The target is YjcF, a putative bacterial N-acetyltransferase. The binder, an antibody Fv, sits on a site formed by a helix near the target's N terminus, the loop leading into it, a neighbouring pair of strands with their connecting turn, and a short helical segment further along the chain.

Target sequence: MTSRVVSEVEHGSPLYRECVALRLAVLRTPLGLSFTEDELQRESASLHLVCHDGQNLVGCLVLVPLADGEIKMRQVAVAPETQGRGIGRSLVDASETLARHRGFTLMTLHARTTAVPFYERLGYETVGDEFEEVTVPHRAMQKRL

Starting Fv: VH: QVQLQESGPGLVKPSETLSLTCTVSGFTIVDNVWHWVRQAPGKGLEWLGVIYYARQTDYNTPFTSRLTISVDTSKNQFSLKLSSVTAADTAVYYCARGFDGYLDHWGQGTLVTVSS VL: EIVLTQSPDFQSVTPKEKVTITCRASQSVKQYLHWYQQKPDQSPKLLIKHASTLESGIPSRFSGSGSGTDFTLTINSLEAEDAATYYCQQSHSHPPTFGQGTKLEIK

In silico complex, binder last:
């Protein structure tokens, strides 16, 4: 925990490939889904953050810059055996810090309904009604930065 | 305190299946990236394949039809099976942990001889 | 597949001398090039990652440089314990590949 670092990684790097494999294992494989090559290529314009504890990858996420000072957080994945250890919070906190430094004013995301309480504790508010995304119930959420 | 240890038969007959297990302590199999690498006697290192987070595999091209890498999460182990072996498969086999493209922890290696 | 060619294949060196080993890639691997040391009857040990970053616990006499296609491992003042075979490895593209090795002996 004391050696936990969140940093940005280059799209297409070896660590990016490890992040994609982690996102696949945590977010897509349980649903019988995967990533297409086009999806992965399109995220070359996105910001990719990783959390590692020494030489151990424990989590990652993707930030998508949008218009009008909005940035969207996507693909939040935490290694299963490290859940409950504050890794998600560290990733979200670092994402907000990076977004503020880059001049963004609004962070948005689509949370699985079961994750809504986590984001609420971090100051996010729900927007609109529940909807289905990748076969699972979701809520749109946002936070002013 | 990370340890990787290869185990399995040291002698395999031609045409049979080479089977090795890597037992890991200090890391969990499901949260990590695991490689197999081999070294023929007096030769260099050859990458065989990788398994990511107990799920996704990628194998070196010459081995795609013969190689299977799998996990046993309850025993914190990952394994290699190489079918239809010949004398050319005689080598020291290493398991290793990958991070950011490099291999930062290695097992001690185990020699497997393919011979009648 | 990216081929890594090391030079020299073999070198016999006097203690305290500077040693330089090169690794050439058949196409750019950016900075995703790593160096390993393998002593007789031992497994490889990571020395340098990403061309120039020294692994924790490795003596400072080891250093690495380069990017793209040309890389160098340097041992500034050779110690007897540095007798080993040295390998470069790229991780820019799958499959990862290793150089053929450079065997270093002490006179």
């Amino acid at each position: 925990m004391t050696s936990r670092v969140v940093s940005e990684v280059e799209h297409g790097s070896p660590l990016y490939r490890e992040c994609v494999a982690l996102r696949l294992a945590v977010l897509r494989t349980p649903l019988g889904l995967s990533f297409t090559e086009d999806e992965l290529q399109r995220e070359s314009a996105s910001l990719h953050l990783v959390c590692h504890d020494g030489q151990n990858l424990v989590g990652c996420l993707v930030l998508v810059p949008l218009a009008d000072g909005e940035i969207k957080m996507r693909q939040v994945a935490v290694a299963p055996e490290t859940q409950g250890r504050g890794i998600g919070r560290s990733l979200v906190d670092a994402s907000e810090t990076l977004a503020r430094h880059r001049g963004f004013t609004l962070m948005t995301l689509h949370a699985r309904t079961t994750a809504v309480p986590f984001y609420e504790r971090l100051g996010y508010e729900t927007v609109g009604d529940e909807f289905e995304e990748v076969t699972v119930p979701h809520r749109a959420m946002q936070k002013r930065l | 305190q990370v340890q990787l240890q290869e185990s399995g038969p040291g002698l395999v007959k031609p045409s049979e299946t080479l089977s090795l297990t890597c037992t890991v302590s200090g890391f969990t199999i499901v949260d990590n990236v695991w490689h197999w690498v081999r070294q023929a006697p007096g030769k260099g290192l050859e990458w065989l394949g990788v398994i990511y987070y107990a799920r996704q595999t990628d194998y070196n091209t010459p081995f795609t039809s013969r190689l299977t890498i799998s996990v046993d999460t309850s025993k914190n182990q990952f394994s290699l099976k190489l079918s239809s072996v010949t004398a050319a498969d005689t080598a020291v086999y290493y398991c290793a942990r990958g991070f950011d493209g490099y291999l930062d922890h290695w097992g001690q290696g185990t020699l497997v001889t393919v011979s009648s | 597949e990216i081929v890594l060619t090391q030079s020299p294949d073999f070198q016999s060196v006097t203690p305290k001398e500077k040693v330089t080993i090169t690794c050439r890639a058949s196409q750019s691997v950016k900075q995703y090039l790593h160096w390993y040391q393998q002593k007789p009857d031992q497994s490889p040990k990571l020395l340098i990652k990403h061309a120039s970053t020294l692994e924790s616990g490795i003596p400072s006499r080891f250093s690495g440089s380069g990017s793209g296609t040309d890389f160098t491992l340097t041992i500034n003042s050779l110690e007897a314990e540095d007798a080993a075979t040295y390998y470069c490895q790229q991780s820019h593209s799958h499959p990862p590949t290793f150089g053929q090795g450079t065997k270093l002996e002490i006179k």

Binder residues are marked HC (heavy chain) or LC (light chain), and unmarked residues belong to the target. Numbering is sequential along each chain. All structures and binding outcomes described here are computational predictions, not measurements. Each round mutates the best design so far, called the template, and is compared with it.

## Round 1: HC R97->N

HC R97, at the base of CDR-H3, hydrogen bonds to the backbone of target Q55. With asparagine in its place, predicted binding is greatly reduced, and the template is kept. The variant has no reliable pose, possibly because asparagine is too short to reach that backbone.

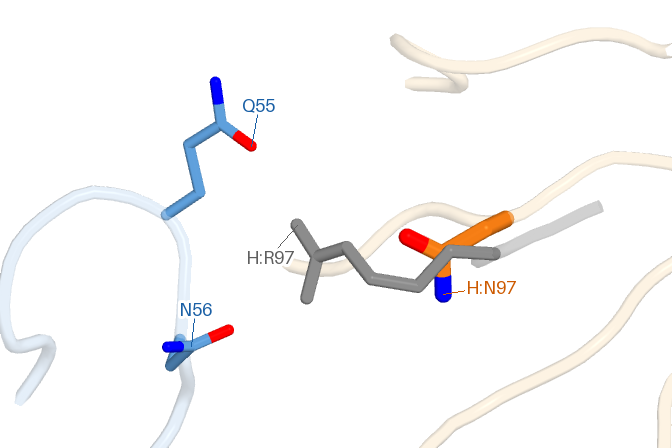
HC R97->N beside target Q55 and N56, with the old side chain in gray, the new one in orange and target residues in blue. Throughout, dashed lines are the polar contacts of just the one model drawn; only those that persist from model to model count as bonds in the text.

## Round 2: HC R97->E

Glutamate now replaces the same arginine, reversing the charge next to target Q55. The predicted effect is strongly negative, and no dependable binding geometry emerges. A carboxylate cannot donate a hydrogen bond to a backbone carbonyl, which may explain the loss.

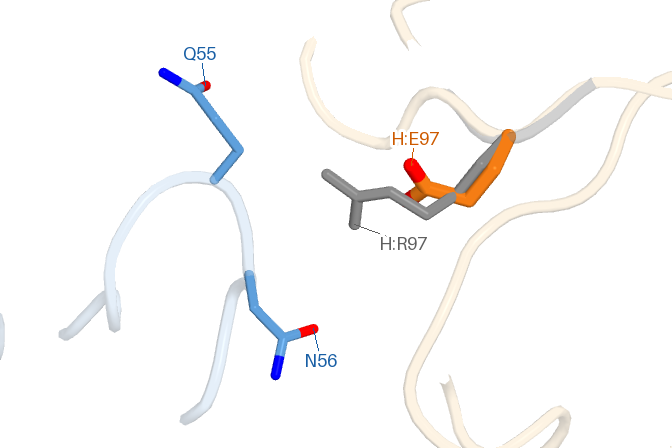
HC R97->E, overlaid on the template's pose, near target Q55 and N56.

## Round 3: HC R97->Q

Glutamine offers a neutral amide in place of the arginine bonded to target Q55. Predicted binding is essentially unchanged, and the template stays. However, the Fv adopts a different pose, in which HC Q97 makes no lasting target contact. Arginine therefore seems to support the original arrangement, even though another arrangement can rank about as well.

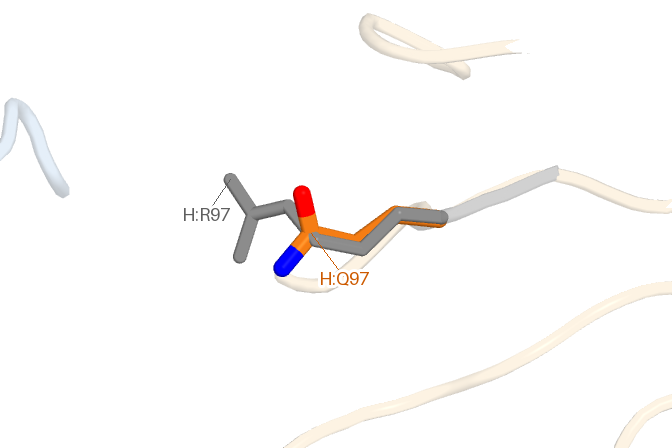
HC R97->Q, with the template overlaid on the new pose and no target residue near enough to draw.

## Round 4: HC D31->I, Y53->F and L103->F

HC D31 rests against target A79 and E81 and bonds to the E81 backbone. HC Y53 bonds to the E18 backbone and touches A21 and L22, while HC L103 has no persistent target contact.

The triple mutant is expected to be a much weaker binder and is set aside. It cannot be placed with confidence. Two hydrogen-bonding groups are removed, but the loss cannot be assigned to any one mutation.

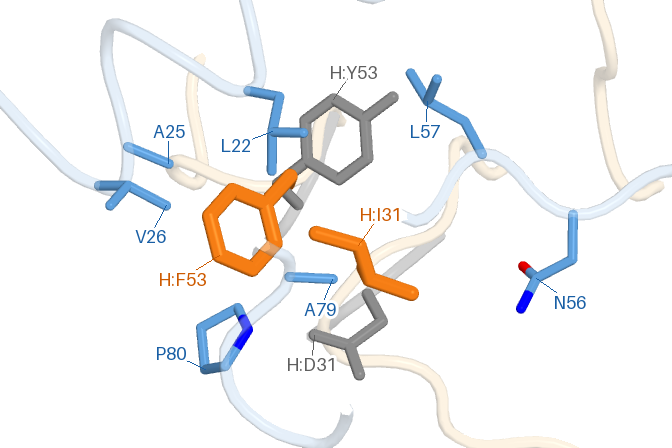
HC Y53->F and HC D31->I on the template's pose, among target residues including L22, A25, V26, L57 and A79.

## Round 5: HC D100->V

HC D100 lies against target L15 and hydrogen bonds to its backbone, while its own backbone bonds to E18. The valine variant is far inferior by the score and has no well-defined pose. Aspartate is well suited to the exposed backbone amides at the start of a helix, and valine probably leaves such a group without a partner.

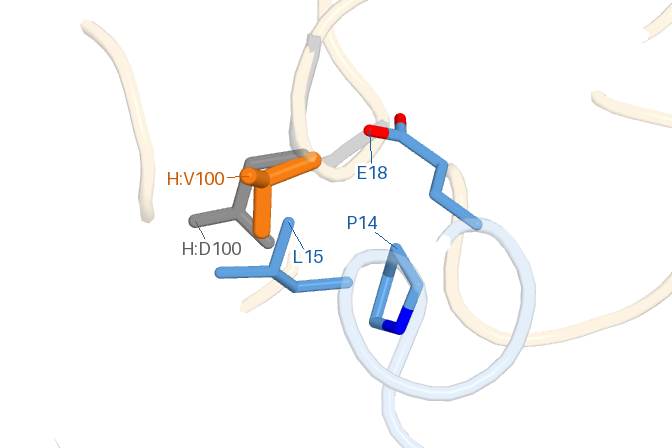
HC D100->V, overlaid on the template's pose, with target P14, L15 and E18.

## Round 6: HC Y52->F, HC R97->W and LC Y32->N

HC Y52 contacts target E18 and A21, and HC R97 bonds to the Q55 backbone. LC Y32 hydrogen bonds to E10 and covers S13 and P14. Mutating all three sharply reduces predicted binding, so the template stands. No trustworthy complex results, perhaps because polar contacts on both flanks of the site are disturbed at once.

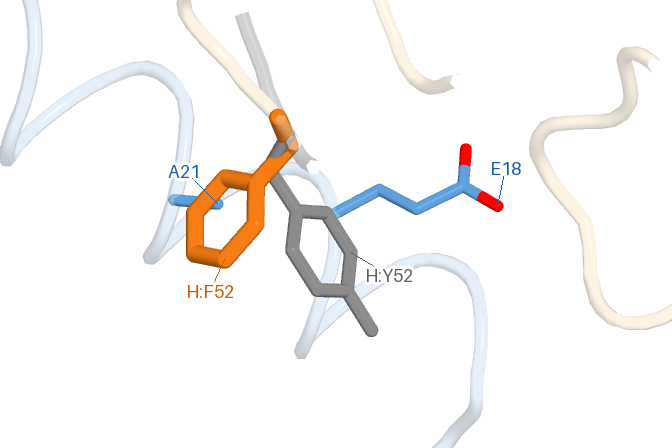
HC Y52->F on the template's pose, beside target E18 and A21.

## Round 7: HC G98->K

HC G98 only grazes target E18. With lysine here, the Fv is predicted to bind far more weakly, and its placement becomes uncertain. Although a positive charge might seem to complement E18, the loop probably needs glycine's small size or backbone freedom.

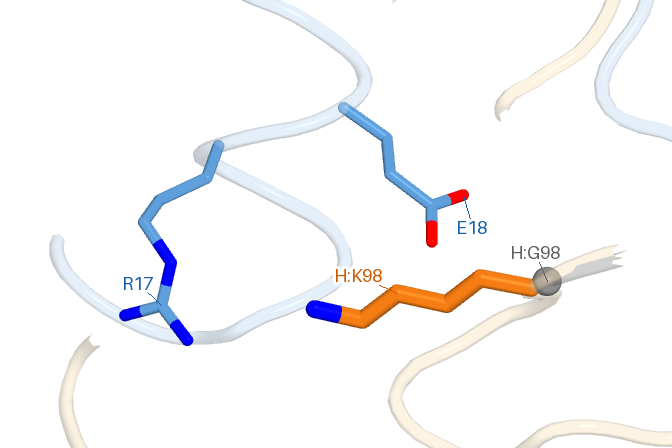
HC G98->K, overlaid on the template's pose, near target R17 and E18.

## Round 8: HC V30->N, D100->M and G101->K

HC V30 touches target E81, HC D100 engages L15, and the backbones of HC D100 and HC G101 both bond to E18. The combined predicted effect is strongly negative, with no credible pose, and the template is retained. Losing the aspartate may be sufficient, as round 5 suggests, although the other mutations could contribute.

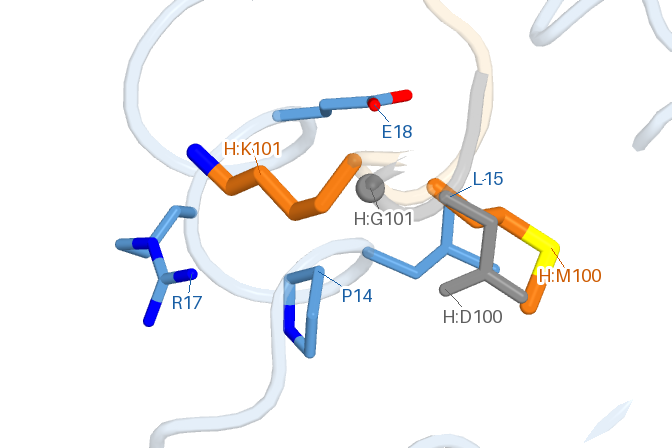
HC D100->M and HC G101->K on the template's pose, with target P14, L15, R17 and E18.

## Round 9: HC D31->W

Tryptophan replaces the CDR-H1 aspartate that contacts target A79 and E81 and bonds to the E81 backbone. Predicted binding is greatly improved, and this variant becomes the template.

HC W31 spreads across L22, A25, V26, A79, P80 and E81, and HC Y53 gains contact with L57. Several interactions disappear: the bond to the E81 backbone, the HC V30 contact with E81, and the hydrogen bonds from HC Y53 to E18 and LC H92 to R17. Burying a broad ring in the largely nonpolar patch between two helical segments probably outweighs these losses. The isoleucine of round 4 is smaller and comes with other mutations, so it offers no clean comparison.

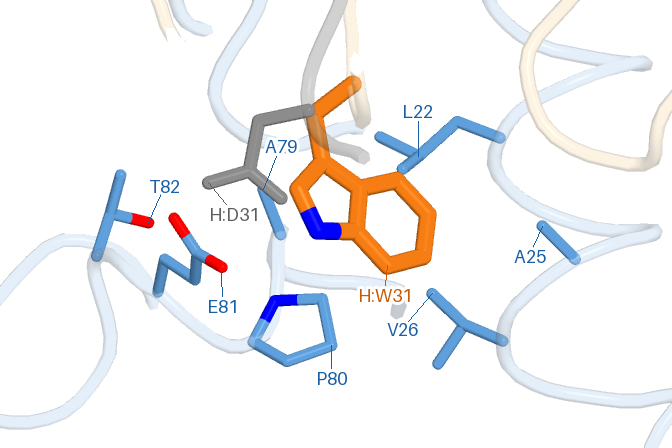
HC D31->W among target L22, A25, V26, A79, P80, E81 and T82.

## Round 10: HC R55->V

HC R55, in CDR-H2, touches target T29 in the starting design but has no stable partner in the current template. The valine variant is predicted to bind more tightly and is carried forward.

HC V55 nestles against L24 and A25, where a compact nonpolar group likely fits better than a long, charged one. Elsewhere, LC H92 regains its backbone bond to R17, while HC W31 loses contact with A79 and HC Y53 with L57.

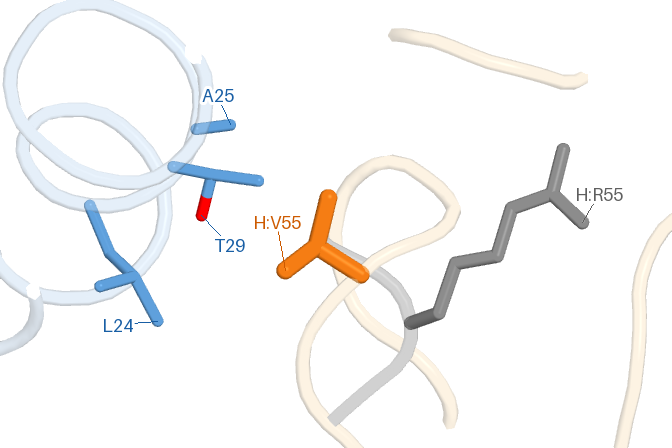
HC R55->V beside target L24, A25 and T29.

## Round 11: HC Y52->K, F99->N and D104->Q

In the template, HC Y52 lies over target E18 and A21, and HC D104 hydrogen bonds to Q55. HC F99 sits among L15, H52, Q55, N56 and L57. The mutant is far inferior by the score and is discarded.

The pose changes, leaving HC K52 and HC Q104 without steady contacts and HC N99 just brushing S34 and F35. Removing two aromatic rings plausibly undermines the original fit, though the individual effects are not separated.

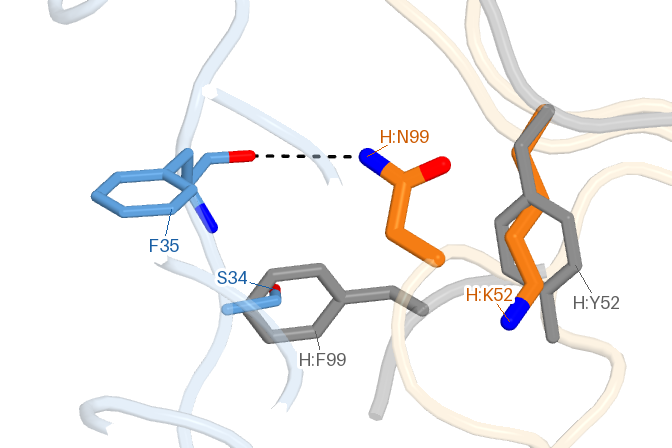
HC F99->N and HC Y52->K, with the template overlaid on the new pose, near target S34 and F35.

## Round 12: LC Y32->N

This mutation from round 6 now appears alone, replacing the tyrosine that bonds to target E10 and covers S13 and P14. The variant is expected to be a weaker binder and is not kept. LC N32 retains only the P14 contact, apparently lacking the reach to span the loop.

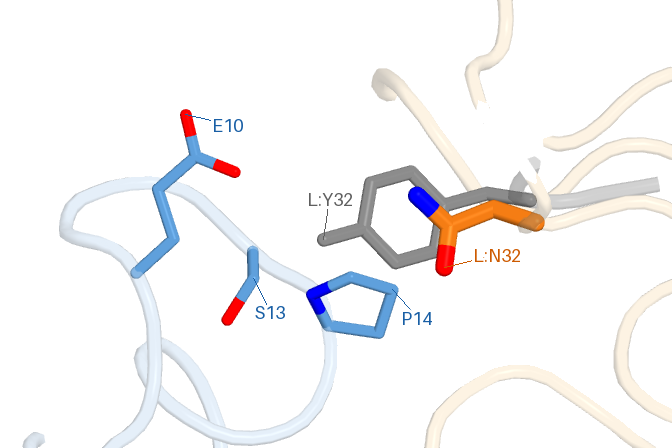
LC Y32->N with target E10, S13 and P14.

## Round 13: HC F99->D

Aspartate replaces the ring lodged among target L15, H52, Q55, N56 and L57. Predicted binding is severely reduced, and the template is unchanged. No convincing pose remains, probably because a small, charged group both leaves space unfilled and is costly to bury beside two leucines.

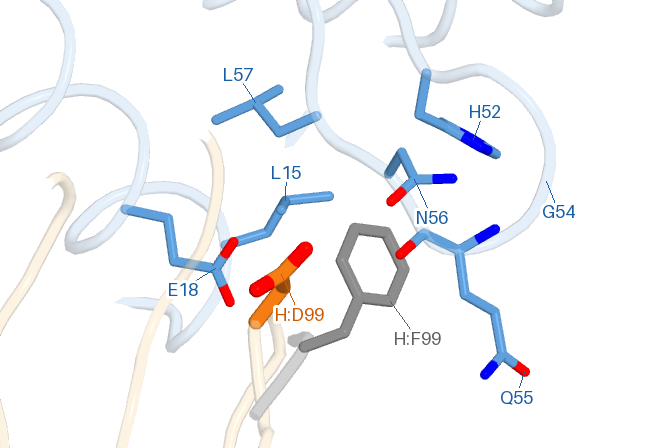
HC F99->D on the template's pose, among target residues including L15, H52, Q55, N56 and L57.

## Round 14: HC Q56->L, LC H94->L and LC P96->Y

HC Q56 makes only glancing contact with target A21 and L24, as does LC H94 with R17. LC P96 has no consistent target contact. The combination is superior by the score, and all three mutations enter the template.

HC L56 packs against R17 and A21, LC Y96 skims P14, and LC L94 has no regular partner. HC Y52 gains contact with R17 and HC V55 with A21. Target R17 also trades its bonds to the backbones of LC S91 and LC H92 for a salt bridge with HC D58. Closer packing along the helix and this new charge pair may explain the gain, but no single mutation can be credited.

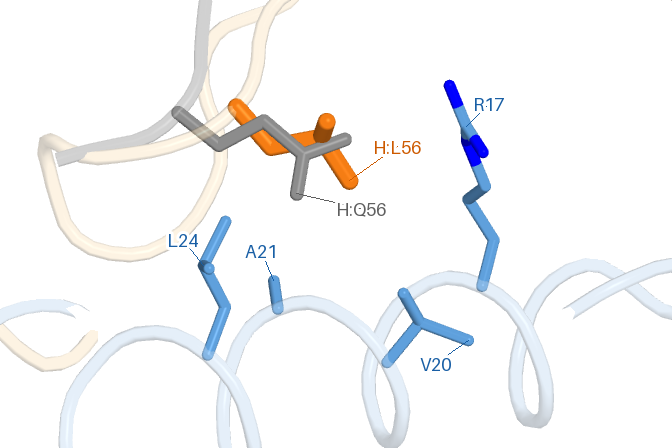
HC Q56->L beside target R17, V20, A21 and L24.

## Round 15: LC Y96->W

Tryptophan replaces the tyrosine that lightly touches target P14. Predicted binding is about the same, so tyrosine stays. LC W96 makes equally marginal contact, suggesting that the larger ring finds little more to cover. HC D100 loses its hydrogen bond to the L15 backbone, and the contacts do not explain why this carries no evident cost.

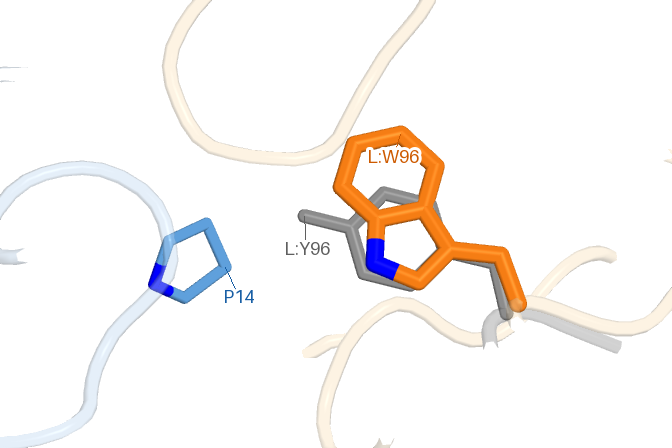
LC Y96->W next to target P14.

## The final design and the target's preferences

The best design overall is the round 14 variant, which carries HC D31->W, HC R55->V, HC Q56->L, LC H94->L and LC P96->Y. It is predicted to bind far more tightly than the starting Fv, and its interface is modelled with confidence.

Final Fv: VH: QVQLQESGPGLVKPSETLSLTCTVSGFTIVWNVWHWVRQAPGKGLEWLGVIYYAVLTDYNTPFTSRLTISVDTSKNQFSLKLSSVTAADTAVYYCARGFDGYLDHWGQGTLVTVSS VL: EIVLTQSPDFQSVTPKEKVTITCRASQSVKQYLHWYQQKPDQSPKLLIKHASTLESGIPSRFSGSGSGTDFTLTINSLEAEDAATYYCQQSHSLPYTFGQGTKLEIK

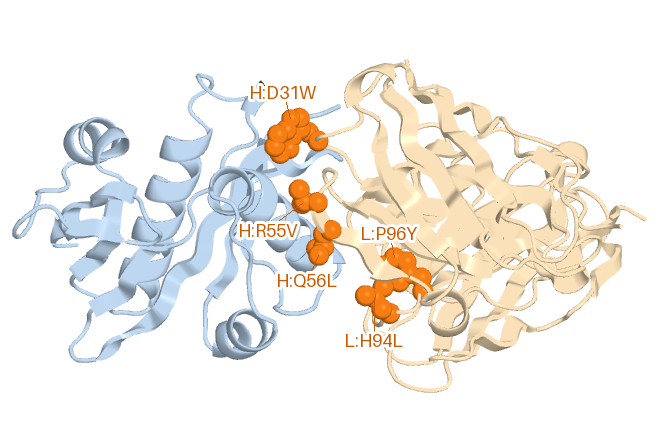
The final complex, with the target in pale blue, the binder in pale orange and side chains that differ from the start as orange spheres.

The predictions favor nonpolar coverage of the target's main helix. A large aromatic at HC 31 spans L22, A25, V26 and P80, and a compact hydrophobic residue at HC 55 meets L24 and A25. HC Y52, HC Y53 and HC L56 extend this surface, although their positions are varied only in combinations.

Beside the helix, the predictions favor phenylalanine at HC 99 against L15 and L57, glycine at HC 98 and aspartate at HC 100. Polar contacts complete the modelled interface: HC R97, HC Y102, HC D104 and LC K49 bond to Q55, LC Y32 and LC K30 engage E10, and HC D58 pairs with R17.

The changes to avoid, by these predictions, are a carboxylate at HC 99, lysine at HC 98, a nonpolar replacement at HC 100 and a short side chain at LC 32. HC R97 is also best retained, since no replacement tried preserves a confident version of this pose.